Designing a small binder for a phage head-tail adaptor

How does a helical protein grip a surface where greasy side chains, exposed backbone and charged groups lie side by side? It must cover the nonpolar parts while leaving polar groups a partner or access to water. That is the problem posed by this phage head-tail adaptor from a Phycisphaerales bacterium. All structures and binding effects here are computed, and only experiments could confirm them.

The target sequence is: MRAGKLRHRIELQSVGRAKADDGQSIETFTTYATVWADIKPMRGAEAIEAQQQSGQNWFKITVRYNASINIKDRIAFKSRVFEVNYALDFEERKIFQELTCTEIV

The starting binder, an 84-residue miniprotein, is: GGGSGSSEARARRIEALIERNAENLAEFLRRVAARRDPHKKATVELAVAAFKEQVREHYPGFDRSRIEPIFREVDRLKEEILAQ

Structure prediction before any mutation:
């Protein structure tokens, strides 16, 4: 993957928990970085079928390698929000990582 | 069987990378199982399917005999989790 292919600006957000006014625990999100990314829907016949059956929408979001990215971090892009499920790295040198994400609708 | 030492070394490196990624996936699958998600089945099936697609996308034409055991182990973990 070349850096020029990372064409979208996304926000990396950490998740926290706080008390709402009614005392209920709610999730809160704080942006800790804004980075360049590539965003693509998950492909492949099996993956597409599983998404249709589950009603989930999964995306492959590629960024430069960042050891600080945590599972369950959120990604914000325009009005869209994604939850990071796991990260994969198909190169030995840890230059890029592919974040497998679920879009939260 | 035969082939150059550099070709075998490259194949072993790719296999090791796929195995490392399978370990990251396995960690996710175990977290899904531990939290007793009501959508566990759908999430686990989708994660495994997505992983296999990503491997195929990154290593088209790579030796299937090296990939199949890794995929089989991931499938075994999936079935164990879904049987719980």
């Amino acid at each position: 993957m070349r850096a020029g292919k990372l064409r979208h600006r996304i926000e990396l957000q950490s998740v926290g928990r706080a008390k709402a006014d009614d005392g209920q625990s709610i999730e809160t999100f704080t942006t800790y970085a804004t980075v360049w990314a590539d965003i693509k829907p998950m492909r492949g016949a099996e993956a597409i079928e599983a998404q249709q059956q589950s009603g989930q929408n999964w995306f492959k979001i590629t960024v430069r390698y960042n050891a600080s990215i945590n599972i369950k971090d959120r990604i914000a892009f325009k009005s869209r929000v994604f939850e990071v499920n796991y990260a994969l790295d198909f190169e030995e040198r840890k230059i890029f990582q592919e974040l497998t994400c679920t879009e939260i609708v | 069987g035969g082939g150059s030492g550099s070709s075998e070394a490259r194949a072993r490196r790719i296999e090791a990378l796929i195995e490392r990624n399978a370990e990251n996936l396995a960690e996710f699958l175990r977290r899904v199982a531990a939290r007793r998600d009501p959508h566990k089945k759908a999430t686990v099936e989708l994660a495994v399917a997505a992983f296999k697609e990503q491997v195929r996308e990154h290593y088209p034409g790579f030796d299937r005999s090296r990939i199949e055991p890794i995929f089989r182990e991931v499938d075994r973990l999936k079935e164990e989790i879904l049987a719980q």

Two binder helices face the target. Each mutant is made from the current lead, initially this starting design, and compared with it.

Which binds more strongly, the mutant with F28W and L46D or the current lead? The lead, by a wide predicted margin. In the binder's first helix, Trp28 keeps the contacts of Phe28. In the second, Leu46 lies against the target's Ala47, Ala50, Gln51, Gln56 and Trp58, whereas Asp46 reaches only Ala50. Putting a charge in this largely nonpolar spot is probably costly, though the changes are not separated.

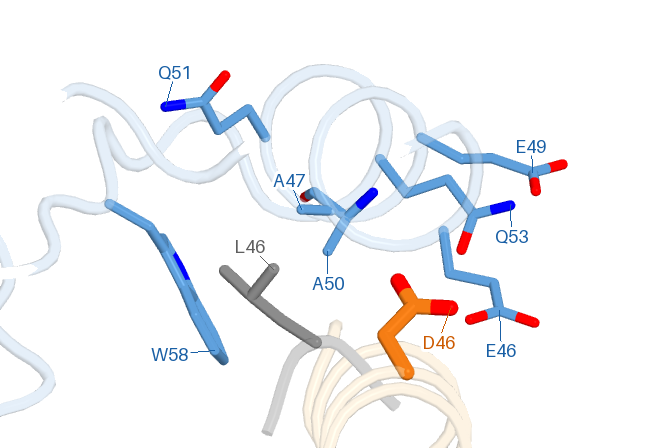
L46D near the target's Ala50 and Trp58, with the old side chain gray, the new one orange and target residues blue. Only one of the repeated predictions is pictured each time, with dashes for its possible hydrogen bonds; the discussion ignores those that don't recur across predictions.

Would you keep L46M or drop it? Drop it, since predicted binding suffers. Methionine retains most of leucine's partners but loses the target's Gln56. Being hydrophobic seems insufficient here, and leucine's branched shape may fit better.

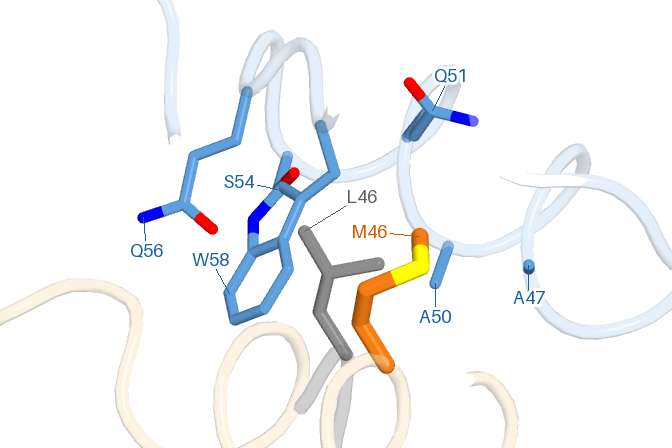
L46M with the target's Gln51, Gln56 and Trp58.

Should you expect A42Q to leave binding intact or alter it? Predicted binding stays intact, and the lead stands. Early in the second helix, either side chain rests against the target's Ser54, and glutamine's amide finds no hydrogen-bond partner.

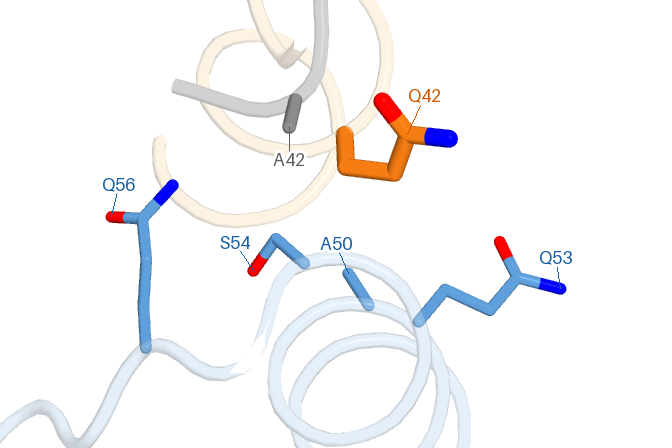
A42Q beside the target's Ser54 and Gln56.

Suppose you could order the mutant with A47K and F51L: would it bind better or worse? Far worse, by prediction. In the lead's second helix, Ala47 touches the target's Trp58 and hydrogen-bonds through its backbone to the target's Tyr86, while Phe51 grazes that tyrosine and the target's Leu88. The mutant cannot be placed reliably on the target, so its contacts cannot tell us which change is responsible.

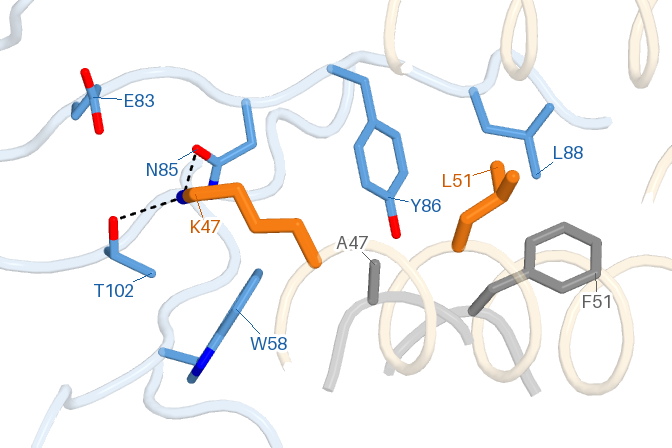
The site of A47K and F51L, with the target's Trp58, Tyr86 and Leu88.

Is the binder weaker or stronger with E53L and Y59R? Neither, as modelled, so the lead stays. Leu53 largely withdraws from the target's Arg43 and Gly44. In the loop after the second helix, Arg59 loses tyrosine's side-chain packing with the target's Phe90 but preserves the hydrogen bond to its backbone.

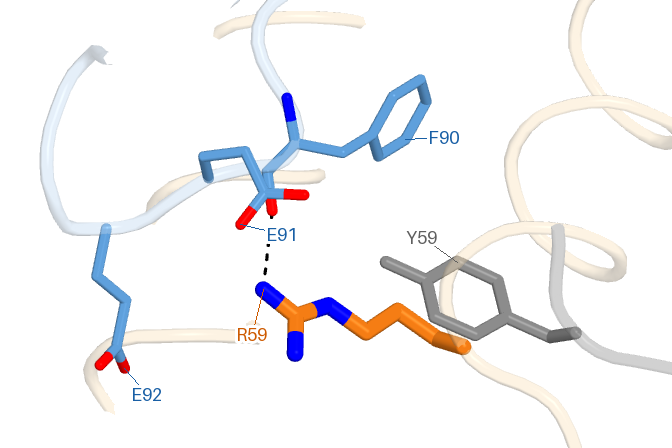
Y59R beside the target's Phe90.

How does the mutant with T43I and Q54S rank against the current lead? The lead is predicted to bind more strongly. Ile43 trades a hydrogen bond to the target's Gln56 for contact with its Trp58. Ser54, shorter than glutamine, no longer reaches the target's Met42, Leu88 or Thr100. Either loss could matter.

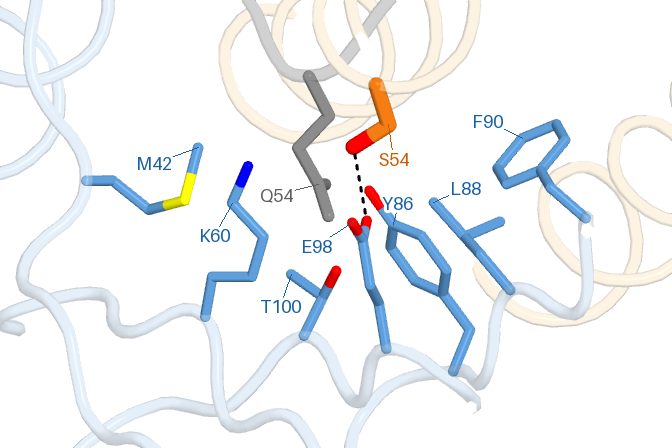
Q54S with the target's Met42, Leu88, Glu98 and Thr100.

Are N21L and E53Q worth keeping? No, computed binding declines. In the first helix, Leu21 still meets the target's Leu88 and Phe90 but cannot replace asparagine's hydrogen bond to the backbone of its Asp89. The binder's Asn24 also loses its backbone partner, and Gln53 loses the target's Gly44. The missing hydrogen bonds are a plausible cause.

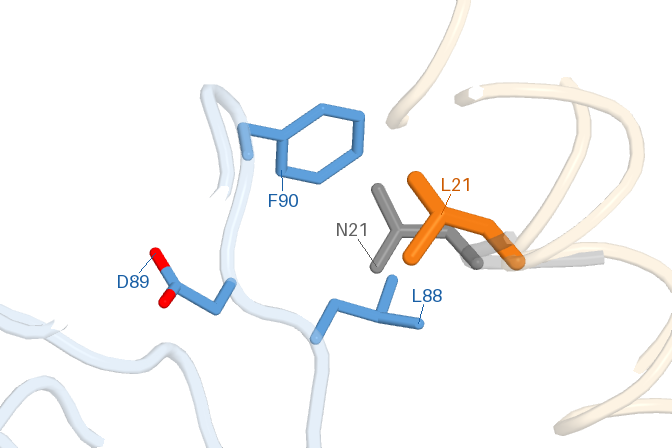
N21L with the target's Leu88, Asp89 and Phe90.

Will R31H and A47M leave binding as it is? They alter it, much for the worse in the prediction. His31, in the first helix, gives up arginine's contact with the target's Ile71. Met47 touches the target's Trp58, Tyr86 and Thr100, but the backbone hydrogen bond to Tyr86 disappears, and the binder's Phe28 loses Trp58. Both larger residues tried at position 47 occur in poor mutants, hinting at crowding, though neither is tested alone.

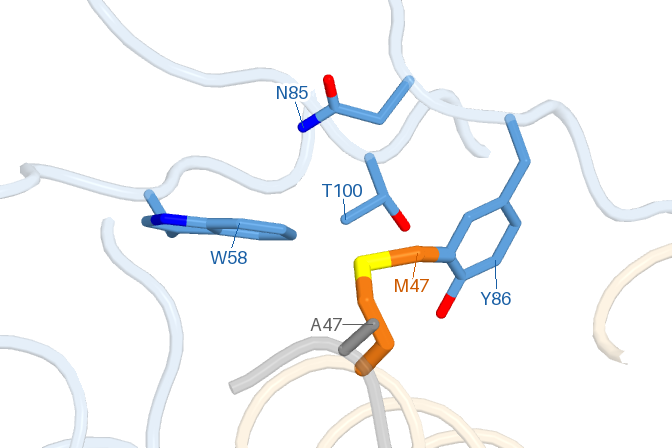
A47M with the target's Trp58, Tyr86 and Thr100.

If you ordered L17R, would you get a better or worse binder? A better one, by prediction, and it becomes the current lead. Leu17, in the first helix, merely touches the target's Glu91 and Glu92. Arginine hydrogen-bonds to their backbone and forms a salt bridge with the target's Asp89. A long, positive side chain appears to suit this acidic loop.

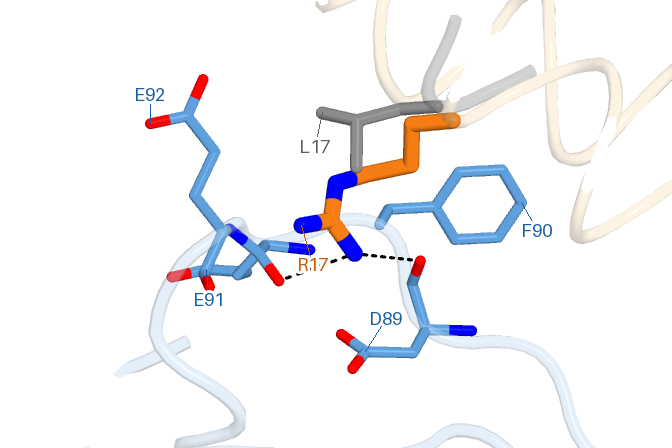
L17R with the target's Asp89, Glu91 and Glu92.

Weaker or stronger: the binder with F51L alone? Predicted binding is far weaker, again without a dependable placement on the target. The binder's Phe51 touches only the target's Leu88 in the lead, too little to explain the effect. Its ring may support the binder's own fold, and this change could account for the earlier result with A47K.

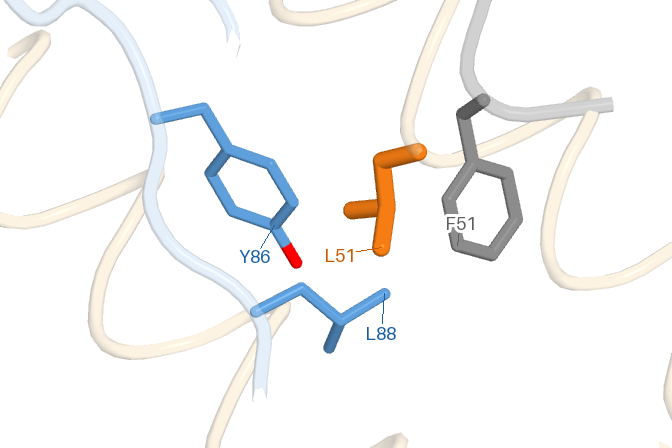
The site of F51L, with the target's Tyr86 and Leu88.

Which ranks higher, the current lead or the mutant with A42S and A50I? The mutant appears stronger in the prediction, and both changes carry forward. Ser42 keeps the target's Ser54 and adds a hydrogen bond to its Gln56. Midway along the second helix, Ile50 retains alanine's contact with the target's Met42 and extends to its Trp58, plausibly filling spare nonpolar space. Either change or both may help.

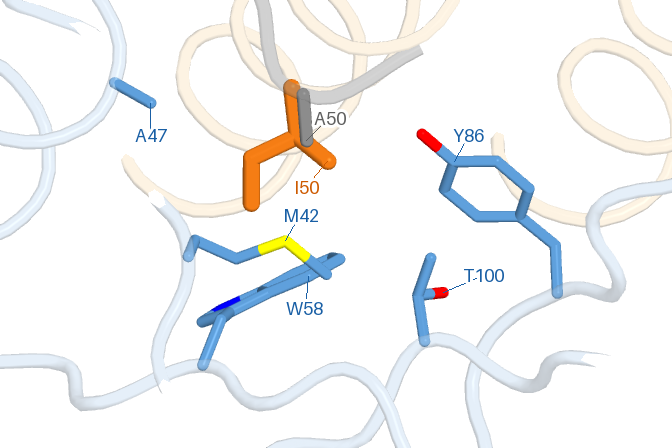
A50I with the target's Met42 and Trp58.

Keep or drop T43S with E53D? Drop them, as modelled binding worsens. Ser43 preserves the hydrogen bond to the target's Gln56. Asp53 gains hydrogen bonds to the backbone of the target's Glu46 and Ala47, but stops resting against Glu46 and, like glutamate, sits near its negative charge. The contacts offer no clear explanation.

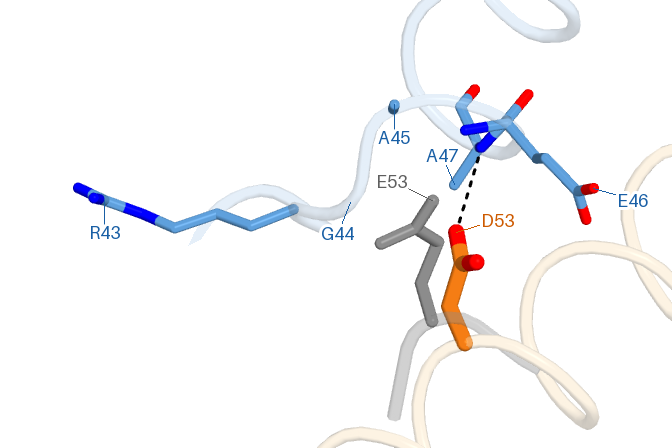
E53D with the target's Gly44, Glu46 and Ala47.

Should you expect R31Q and Q54L to shift binding? Yes, for the better as computed, and this mutant becomes the current lead. Gln31 keeps the target's Ile71 but loses a hydrogen bond to the backbone of its Asn85. Leu54 keeps the target's Leu88 while giving up its Phe90 and a hydrogen bond to its Lys60. The binder's Arg17 loses its salt bridge, Arg20 gains one with the target's Glu92, and Phe28 reaches the target's Ile71. Leucine may be cheaper to bury than glutamine, but neither change can be credited alone.

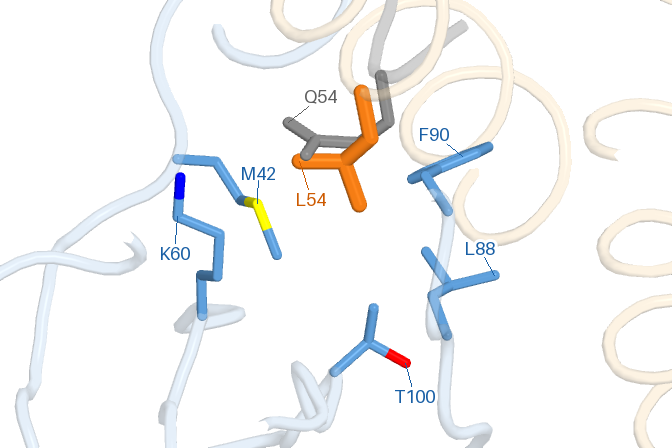
Q54L with the target's Lys60, Leu88 and Phe90.

Would an order for L25I with H58I bring better or worse binding? Worse, the prediction says. Ile25, in the first helix, still meets the target's Tyr86. Late in the second helix, Ile58 keeps the target's Phe90 but loses histidine's hydrogen bond to its Glu98. The binder's Arg20 salt bridge also goes, so lost polar contacts may be responsible.

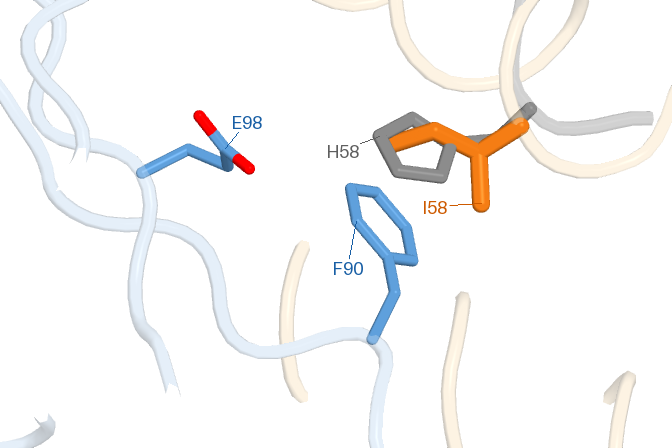
H58I with the target's Phe90 and Glu98.

Is binding weaker or stronger with N24S? Neither is predicted, and the lead is retained. Serine, like asparagine, hydrogen-bonds from the first helix to the backbone of the target's Ala87, so either small polar side chain seems adequate.

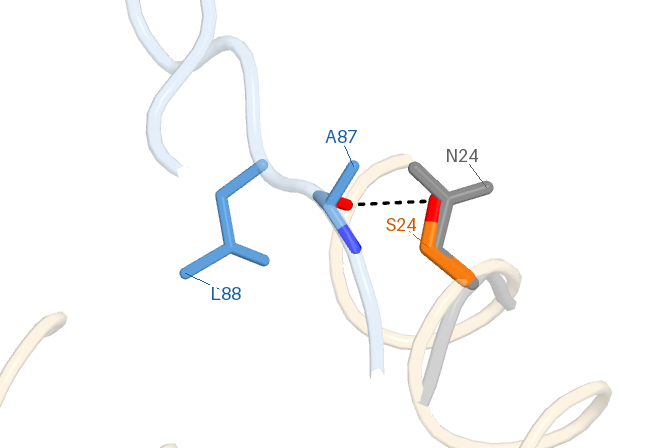
N24S with the target's Ala87 and Leu88.

Rank the mutant with N24L and L25K against the current lead: which binds more strongly? The lead does, as modelled. Leu24 exchanges that backbone hydrogen bond for contact with the target's Leu88. Lys25 still touches the target's Tyr86 but brings a charge to a formerly nonpolar contact. Either could be the cost.

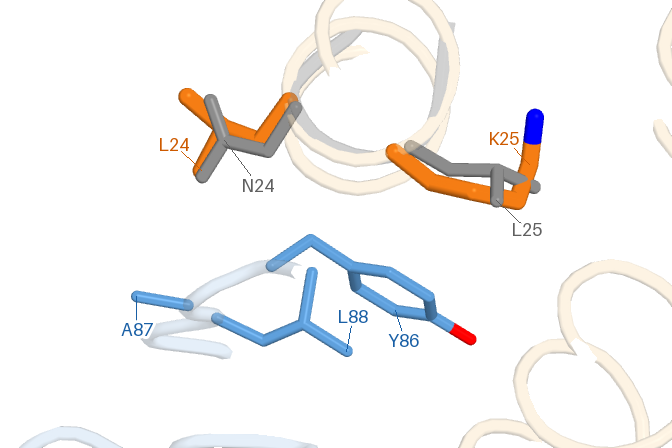
N24L and L25K with the target's Tyr86, Ala87 and Leu88.

Would you keep R56K? Either way, predicted binding hardly shifts, so the lead stays. Lysine, in the second helix, only brushes the target's Glu46 and loses arginine's salt bridge, suggesting that this pairing contributes little.

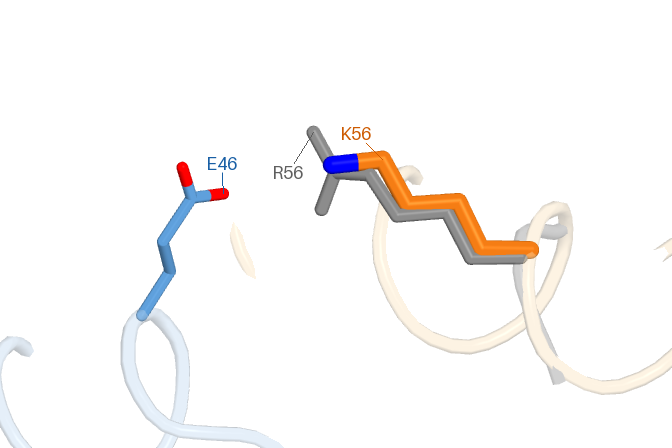
R56K beside the target's Glu46.

The best design overall carries L17R, R31Q, A42S, A50I and Q54L. It has a confidently modelled interface and is predicted to bind far better than the start.

Its sequence is: GGGSGSSEARARRIEARIERNAENLAEFLRQVAARRDPHKKSTVELAVAIFKELVREHYPGFDRSRIEPIFREVDRLKEEILAQ

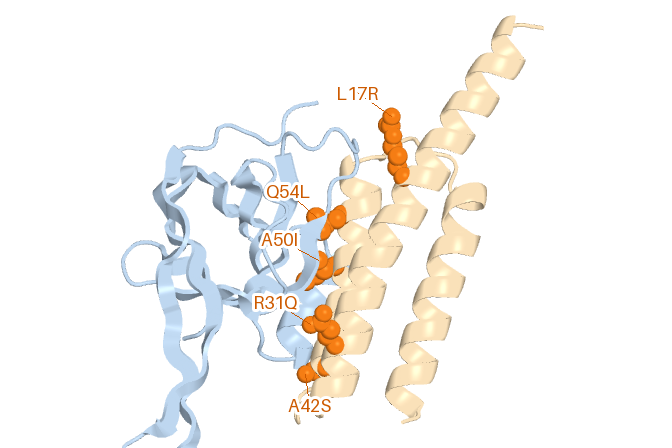
The final complex, with the target pale blue, the binder pale orange and the changed side chains as orange spheres.

What does this target want from a binder? The predictions favor nonpolar cover for its Trp58, Tyr86, Leu88 and Met42, supplied by the binder's Leu25, Phe28, Leu46, Ile50, Phe51 and Leu54, with a small alanine at 47. Around this core they favor hydrogen bonds: binder Asn21 and Asn24 or Ser24 to the target's backbone, Ser42 and Thr43 to its Gln56, and His58 to its Glu98. Arginine at binder position 17 suits the acidic loop, while position 56 accepts lysine or arginine.

The clearest things to avoid are leucine at binder position 51 and methionine at 46. On the weaker evidence of paired changes, the predictions also discourage charge at 25 or 46, bulk at 47, and nonpolar replacements that remove the hydrogen bonds at 21, 24, 43 or 58.